# Fitting a minibinder to a COQ10 START domain protein

How do you cover an exposed, greasy patch when it is bordered by arginines? Nonpolar side chains gain from burial, while charged groups need water or a partner. That was the problem facing a 68-residue helical minibinder against the coenzyme Q-binding protein COQ10 START domain-containing protein from Pseudonocardiaceae.

Target sequence: MRSYRFRSTWLVAAAPNLVFGAVVDLAGYPDWWPDVRSVRRIDDDTAELVCRATLPFELVLRLRRAVEDESAGRIRVDLSGDLEGFLAGRITDLGGTTRLEIVQEVVAHKRILRRFDRVARPVFRANHALMMGRGRRGLVAHLTNGI

Starting binder: SEDEITPERFERIMRRMARLLRRADREGDREAARELVALFRSLFSIRFGKEAAEALSDEELYDILRNA

A model of the two together, with the target as the first chain:
């Protein structure tokens, strides 16, 4: 199997519009997501994002906005580059807490990950889990604690 | 930057993890399972620091490894 599918749920003690705004603001990611090293705007809908891999390589991604529907609480970004696929988000107002459900489905194009597929999958999944944990904590701190 | 491992060392680590995973998963080798988790933690301590690498229990890490 060449694809990875991830599901995450983030509970954020902030208003849904603040969560939505932070998630769609791709250029802001380095301010709160430690593993996102840089984001470079290509055009109104496209940015290049560089992530530090846990291992001895960076991931260079192109992110393209596909869906940004605040009233429906729906977000979708298409991914290309070192990962190919999509990230989709759904935002639900729980009253005082916002639930952000994240689904990602990607194919990894890094040769080392494809070569050792059985082991690379748990390694990449573990790396993804750690990055998502840092991302969740970073977003919570960014939106709830201020400076 | 100074904590990076070489691509060659990473490849050797991946190969050893592949052997340990097969022994632990298919042969029920508990020693291999413990070795696999320890190697996994060692791999991630370099990138995320020891505190982050220890945030998950051995059981949680092994579950991640088995269910990938």
């Amino acid at each position: 199997m060449r694809s990875y599918r991830f599901r995450s749920t983030w509970l954020v003690a902030a208003a849904p519009n603040l969560v939505f705004g932070a998630v769609v603001d791709l250029a802001g990611y380095p301010d709160w997501w430690p593993d996102v090293r840089s984001v470079r705007r290509i055009d109104d809908d496209t940015a290049e994002l560089v992530c530090r891999a846990t291992l001895p390589f960076e991931l260079v991604l192109r992110l393209r906005r596909a869906v940004e529907d605040e009233s429906a609480g729906r977000i979708r970004v298409d991914l290309s580059g070192d990962l190919e696929g999509f990230l989709a988000g759904r935002i639900t107002d729980l009253g005082g807490t916002t639930r952000l459900e994240i689904v990602q489905e990607v194919v990894a194009h890094k040769r080392i990950l494809r070569r050792f597929d059985r082991v690379a999958r748990p390694v990449f999944r573990a790396n993804h889990a750690l990055m998502m944990g840092r991302g969740r904590r970073g977003l919570v701190a960014h939106l709830t604690n201020g400076i | 930057s100074e904590d990076e491992i070489t691509p060659e060392r990473f490849e050797r680590i991946m190969r050893r993890m592949a052997r340990l995973l097969r022994r632990a998963d298919r042969e029920g080798d508990r020693e291999a399972a413990r070795e696999l988790v320890a190697l996994f933690r060692s791999l991630f301590s370099i990138r995320f620091g020891k505190e982050a690498a220890e945030a998950l229990s051995d059981e949680e890490l092994y579950d991640i490894l088995r269910n990938a």

All structures and binding effects here are computed estimates that only experiments could confirm. Each round made substitutions in the baseline, meaning the best binder up to that point.

## The two edges of the site

Round 1 changed Met14 to Thr and Arg47 to Phe, and predicted binding was reduced. Met14, on the binder's first helix, had rested against the target's Phe116, Val119, Ala120 and Val123. Arg47, on the second helix, had formed a salt bridge with target Asp35. The variant could not be placed reliably, so there were no new contacts to interpret.

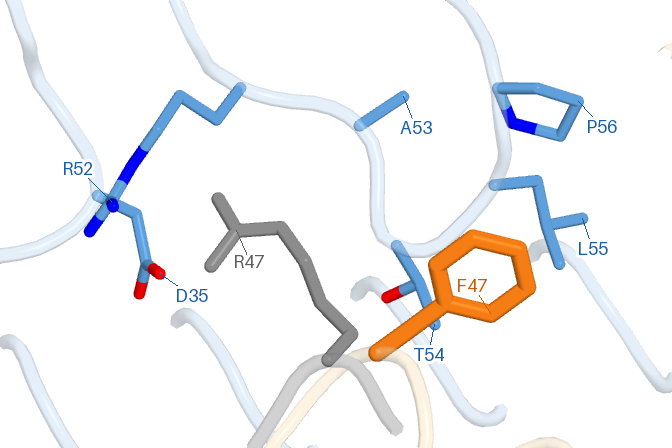
Arg47 to Phe, overlaid on the earlier pose near target Asp35, Arg52 and Thr54, with the old side chain gray, the new one orange and target residues blue. Throughout, dashed lines are the polar contacts of just the one model drawn; a bond that most other predictions lack is treated as absent in the text.

In round 2, Ile5 to Val and Asp25 to Glu improved predicted binding. Binder position 5 still only grazed target Pro56, and position 25 kept its salt bridge to target Arg118. Glutamate's extra methylene may have made that pairing easier, but neither substitution was tested alone. Both entered the baseline.

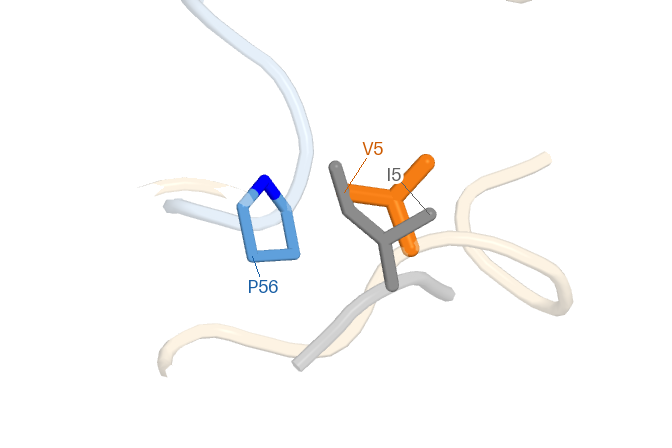
Ile5 to Val beside target Pro56.

Round 3 combined Met14 to Thr with Arg47 to Leu and greatly reduced predicted binding. In the baseline, Met14 touched target Phe116 and Ala120, while Arg47 made polar bonds to target Asp35 and Asn127. No dependable model of the new complex emerged. Threonine is short and a poor helix former, which could have contributed.

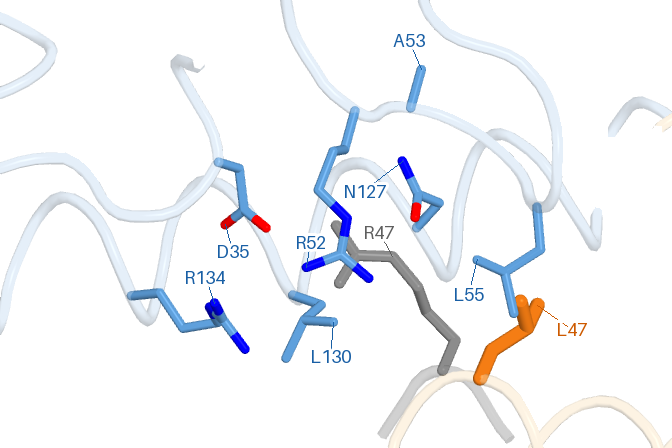
Arg47 to Leu, overlaid on the earlier pose near target Asp35, Leu55 and Asn127.

## The aromatic contacts

Round 4 tried Phe10 to Tyr with Ile46 to Val, and predicted binding was reduced. Phe10 had nestled among target Thr54, Leu55, Pro56, Phe57 and Ile112, with Ile46 also against target Leu55. The binder now sat differently: its tyrosine skimmed the target helix around Val119, and its valine had no lasting contact. The original niche may have had no good place for a hydroxyl.

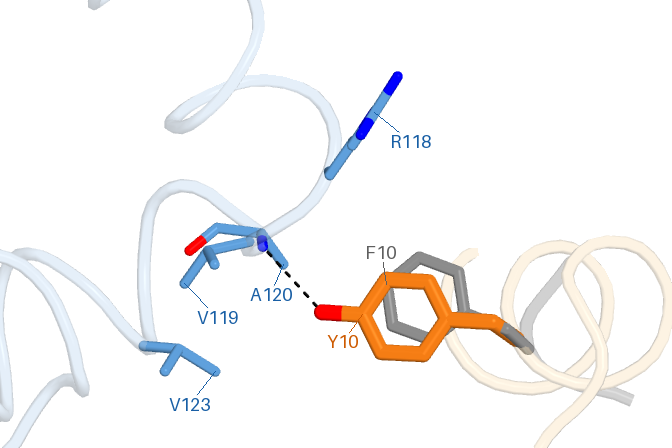
Phe10 to Tyr near target Arg118, Val119 and Val123, with the old binder overlaid on the new pose.

Leu43 to Met and Phe48 to Tyr, both on the second helix, reduced predicted binding in round 5. Methionine reached target Val123 better than leucine had. The ring at 48, however, left target Ala126 and Asn127 for Thr54 and Arg134, keeping Leu130. That move may have cost more than the methionine added.

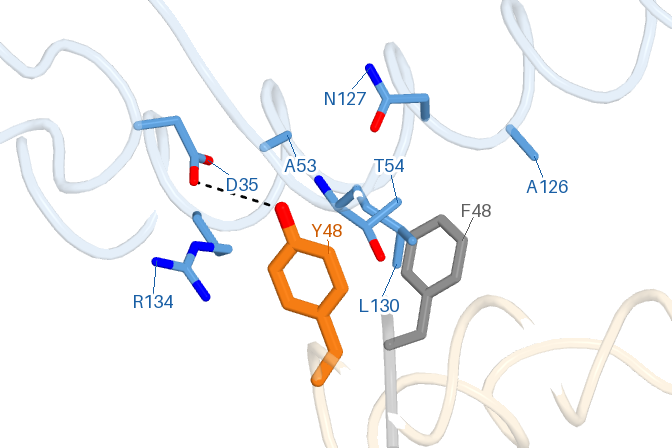
Phe48 to Tyr among target Thr54, Ala126, Leu130 and Arg134.

With Phe10 to Val and Phe40 to Glu in round 6, predicted binding was reduced. The lost rings had covered separate patches, Phe10 the target's Thr54 to Phe57 loop and Phe40 its Pro122 and Val123. The variant's placement was uncertain, but a smaller side chain on one patch and a charge on the other were both plausible liabilities.

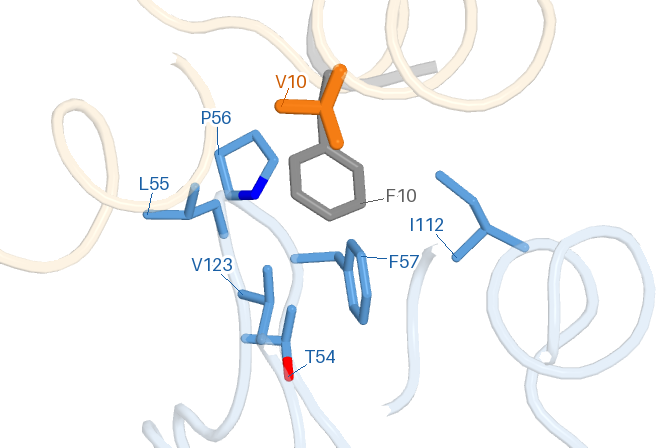
Phe10 to Val beside target Leu55, Pro56, Phe57 and Ile112.

## The first helix and its leading loop

Round 7 changed Glu11 to Val and Leu21 to Phe, which reduced predicted binding. Valine still touched target Phe116 but gave up glutamate's contact with Ile112 and its salt bridge to Arg115. Phenylalanine met the same target residues as leucine, Arg118 and Val119, so the binder lost a charge pair while the larger ring found no new partner.

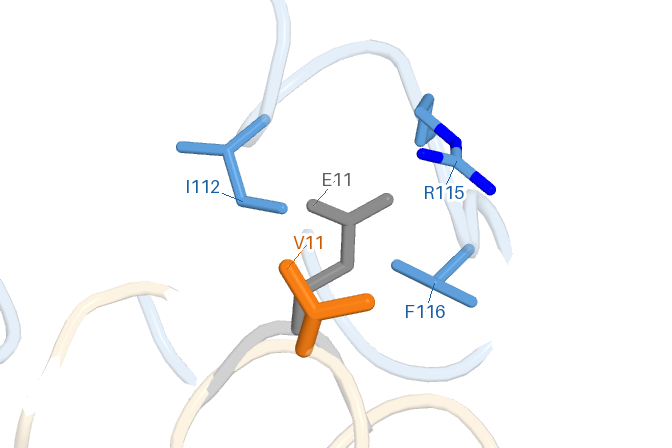
Glu11 to Val near target Ile112, Arg115 and Phe116.

In round 8, Val5 to Ile and Leu21 to Tyr reduced predicted binding. Isoleucine settled against target Pro56, and tyrosine added a hydrogen bond to target Arg118, but that arginine's salt bridge with binder Glu25 disappeared. A new hydrogen bond can be a poor trade if it displaces an existing interaction.

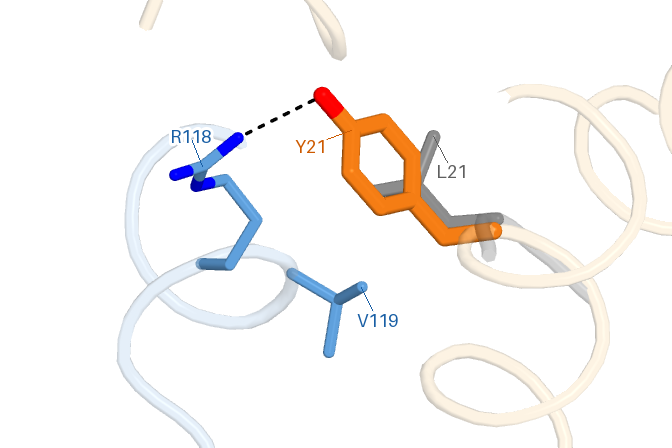
Leu21 to Tyr beside target Arg118 and Val119.

Round 9 introduced Thr6 to Tyr and Glu11 to Trp, and predicted binding was sharply reduced. Thr6 had only brushed target Pro56, whereas Glu11 had paired with target Arg115. The modelling settled on no trustworthy arrangement, leaving added bulk and lost charge as possible causes.

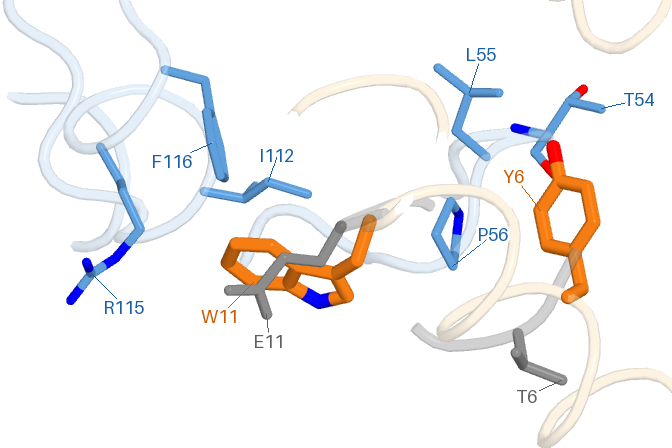
Glu11 to Trp and Thr6 to Tyr near target Pro56, Ile112, Arg115 and Phe116.

## Across the target's helices and loop

Round 10 paired Val5 to Ile with Phe44 to Leu, and predicted binding improved. Phe44 had leaned on target Ala126, while leucine lightly touched Ala126, Asn127 and Leu130. The restored Ile5 grazed target Leu55 and Pro56. Binder Phe40 and Ile64 gained contacts with target Ala126 and Pro122, respectively, so the smaller side chain at 44 may have let its neighbours settle. Both substitutions were carried forward.

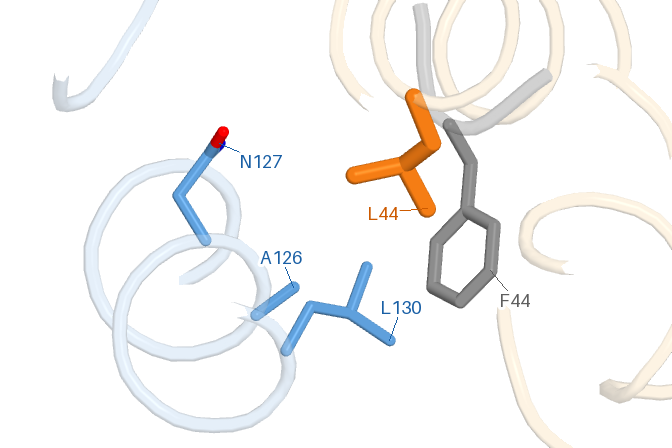
Phe44 to Leu facing target Ala126, Asn127 and Leu130.

Phe10 to Tyr together with Glu25 to Arg reduced predicted binding in round 11. The binder shifted, and Tyr10 was again out of the phenylalanine's niche, just reaching target Val119. Arg25 found no stable partner, as might be expected when a positive charge replaces the acid that had paired with target Arg118.

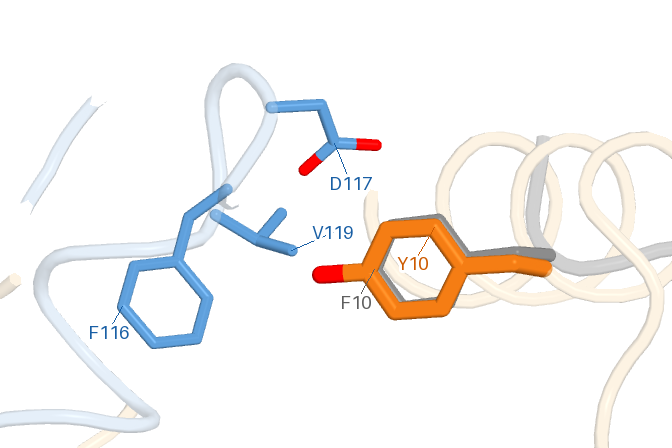
Phe10 to Tyr near target Phe116, Asp117 and Val119, with the old binder overlaid on the new pose.

Round 12 tested Arg47 to Leu alone. Predicted binding was greatly improved, and this became the baseline. Arginine had bridged to target Asp35 and hydrogen-bonded to the backbone of Arg52 and Ala53, but it also lay near the target's positive Arg134. Leucine simply rested on target Leu55, while binder Glu11 gained a salt bridge to target Arg111.

Relief from repulsion and from the cost of burying a charge probably outweighed the lost bonds. The result also cast suspicion on Met14 to Thr in round 3, although that baseline was different.

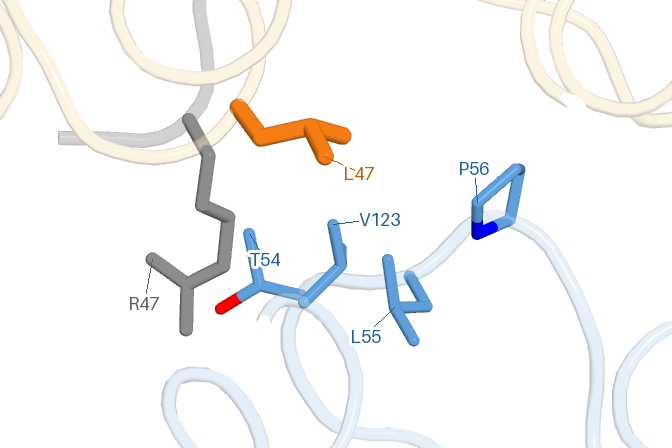
Arg47 to Leu near target Thr54, Leu55 and Pro56, with the old binder overlaid on the new pose.

In round 13, Leu47 to Gln and Phe48 to Tyr brought a large reduction in predicted binding. Glutamine touched target Thr54 instead of Leu55. Tyrosine hydrogen-bonded to target Arg134 and the Thr54 backbone, but abandoned Val123, Ala126, Asn127 and Leu130. The new polar bonds apparently did not repay the lost packing.

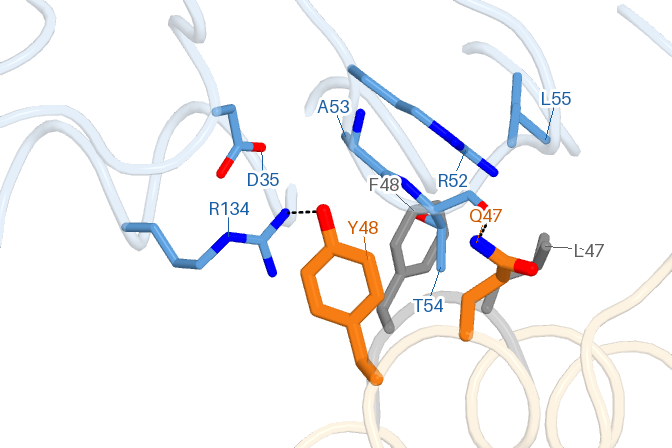
Phe48 to Tyr and Leu47 to Gln near target Thr54, Leu55 and Arg134, with the old binder overlaid on the new pose.

## The arginine rim

Round 14 changed Pro7 to Asn and Glu11 to Ser, and predicted binding was reduced. Asparagine swapped proline's packing against target Pro56 for a hydrogen bond to its backbone. Serine made neither of glutamate's salt bridges, to target Arg111 and Arg115, and scarcely reached Ile112 and Phe116.

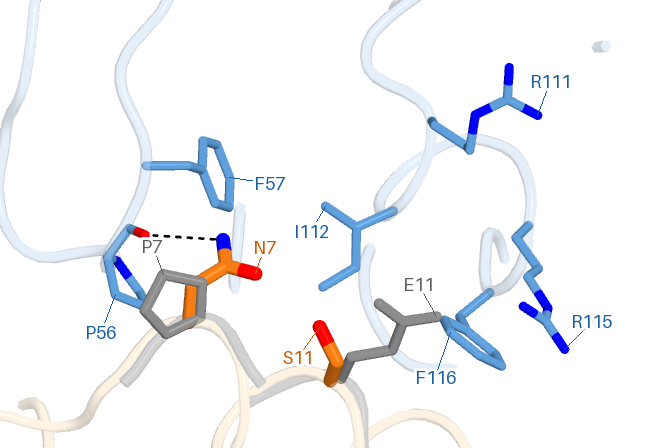
Glu11 to Ser and Pro7 to Asn near target Pro56, Arg111 and Arg115.

On its own in round 15, Leu21 to Phe reduced predicted binding. The ring kept leucine's contact with target Arg118 but lost Val119. That arginine gained hydrogen bonds to the binder's backbone at Leu65 and Ala68 and parted from binder Glu25, suggesting that the extra bulk had redirected it.

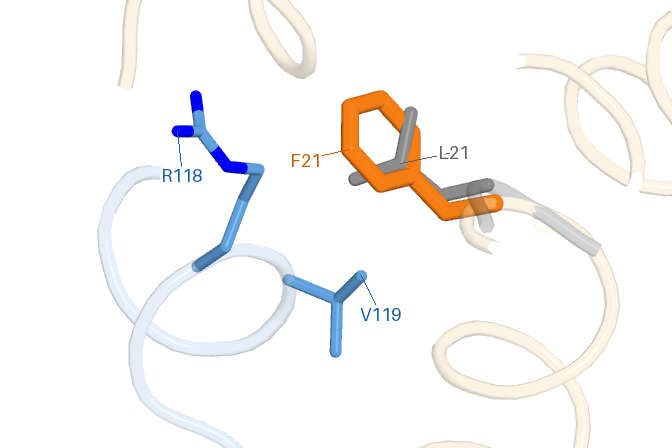
Leu21 to Phe beside target Arg118 and Val119.

Round 16 made one substitution, Glu11 to Gln, and predicted binding was greatly reduced. Glutamine is nearly the same size as glutamate but neutral. It held neither the salt bridges to target Arg111 and Arg115 nor the packing on Ile112 and Phe116. This was the cleanest evidence that the charge at binder position 11 mattered.

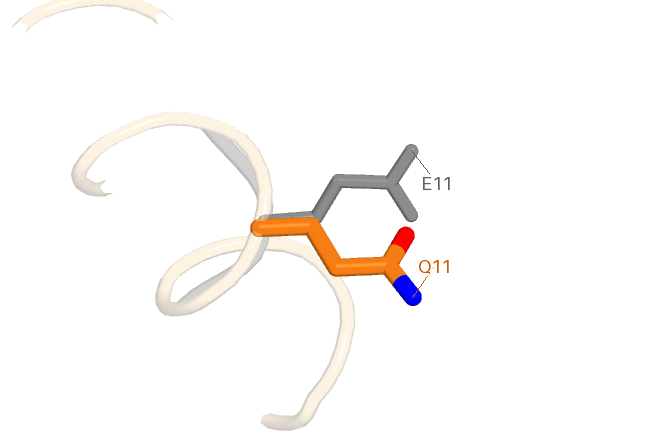
Glu11 to Gln, with the old binder overlaid on the new pose and no target residue close enough to draw.

When round 17 changed Leu21 to Asp, predicted binding was reduced. Aspartate kept contact with target Arg118 and Val119 and even added a salt bridge to the arginine. However, binder Met14 lost target Val119, and binder Phe48 lost target Val123. A carboxylate was probably a poor cover for the edge of this nonpolar patch.

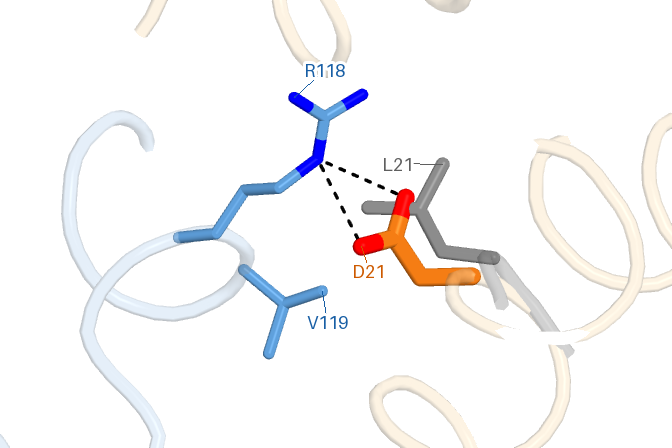
Leu21 to Asp beside target Arg118 and Val119.

## The second and fourth helices

Round 18 combined Leu47 to Phe with Leu65 to Arg, and predicted binding was strongly reduced. The leucines had lain against target Leu55 and Val119, respectively. In the shifted complex, phenylalanine only brushed target Thr54, arginine had no persistent contact, and the binder's tail lost hydrogen bonds to target Arg2 and Arg118. Crowding at 47, repulsion at 65 or both could have been responsible.

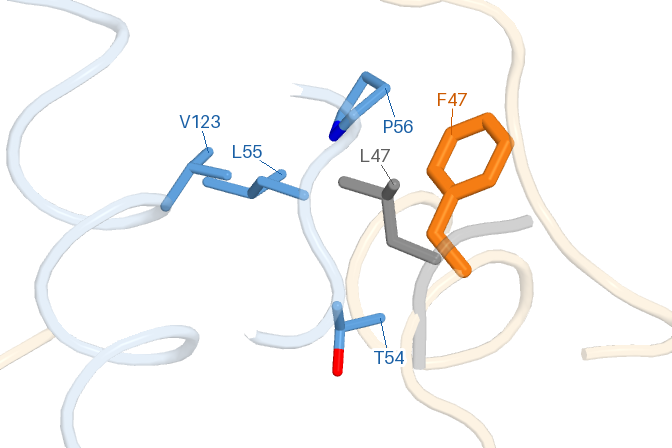
Leu47 to Phe near target Thr54, Leu55 and Pro56.

## What this site wants from a binder

The best design was the round 12 baseline, with predicted binding greatly improved over the start. It carried Asp25 to Glu, Phe44 to Leu and Arg47 to Leu, position 5 having returned to isoleucine.

Final binder: SEDEITPERFERIMRRMARLLRRAEREGDREAARELVALFRSLLSILFGKEAAEALSDEELYDILRNA

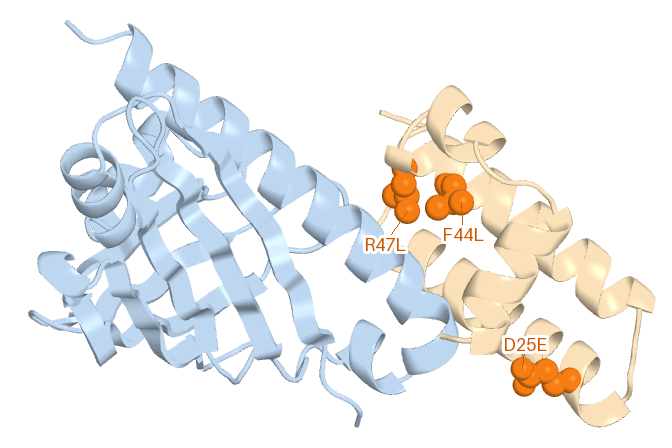
The whole final complex, with the target pale blue, the binder pale orange and side chains that differ from the start as orange spheres.

The predictions favored a nonpolar centre. Binder Phe10 and Leu47 covered the target loop around Leu55, Met14 lay against target Ile112, Phe116, Val119 and Ala120, and Phe40 and Phe48 covered the target helix from Pro122 to Leu130. Leucine was preferred at binder positions 21 and 47, and at 44 as part of a pair of substitutions. At the rim, the predictions favored glutamate at 11 for target Arg111 and Arg115 and, less directly, at 25 for target Arg118.

They disfavored neutralizing binder Glu11, putting an aromatic or aspartate at 21, and keeping arginine at 47. Tyrosine at 10 or 48, threonine at 14 and arginine at 25 or 65 also fared poorly, though only in paired substitutions. Overall, the models favored well-fitted hydrophobic side chains flanked by acids, and extra polar bonds did not appear to pay when they disturbed that arrangement.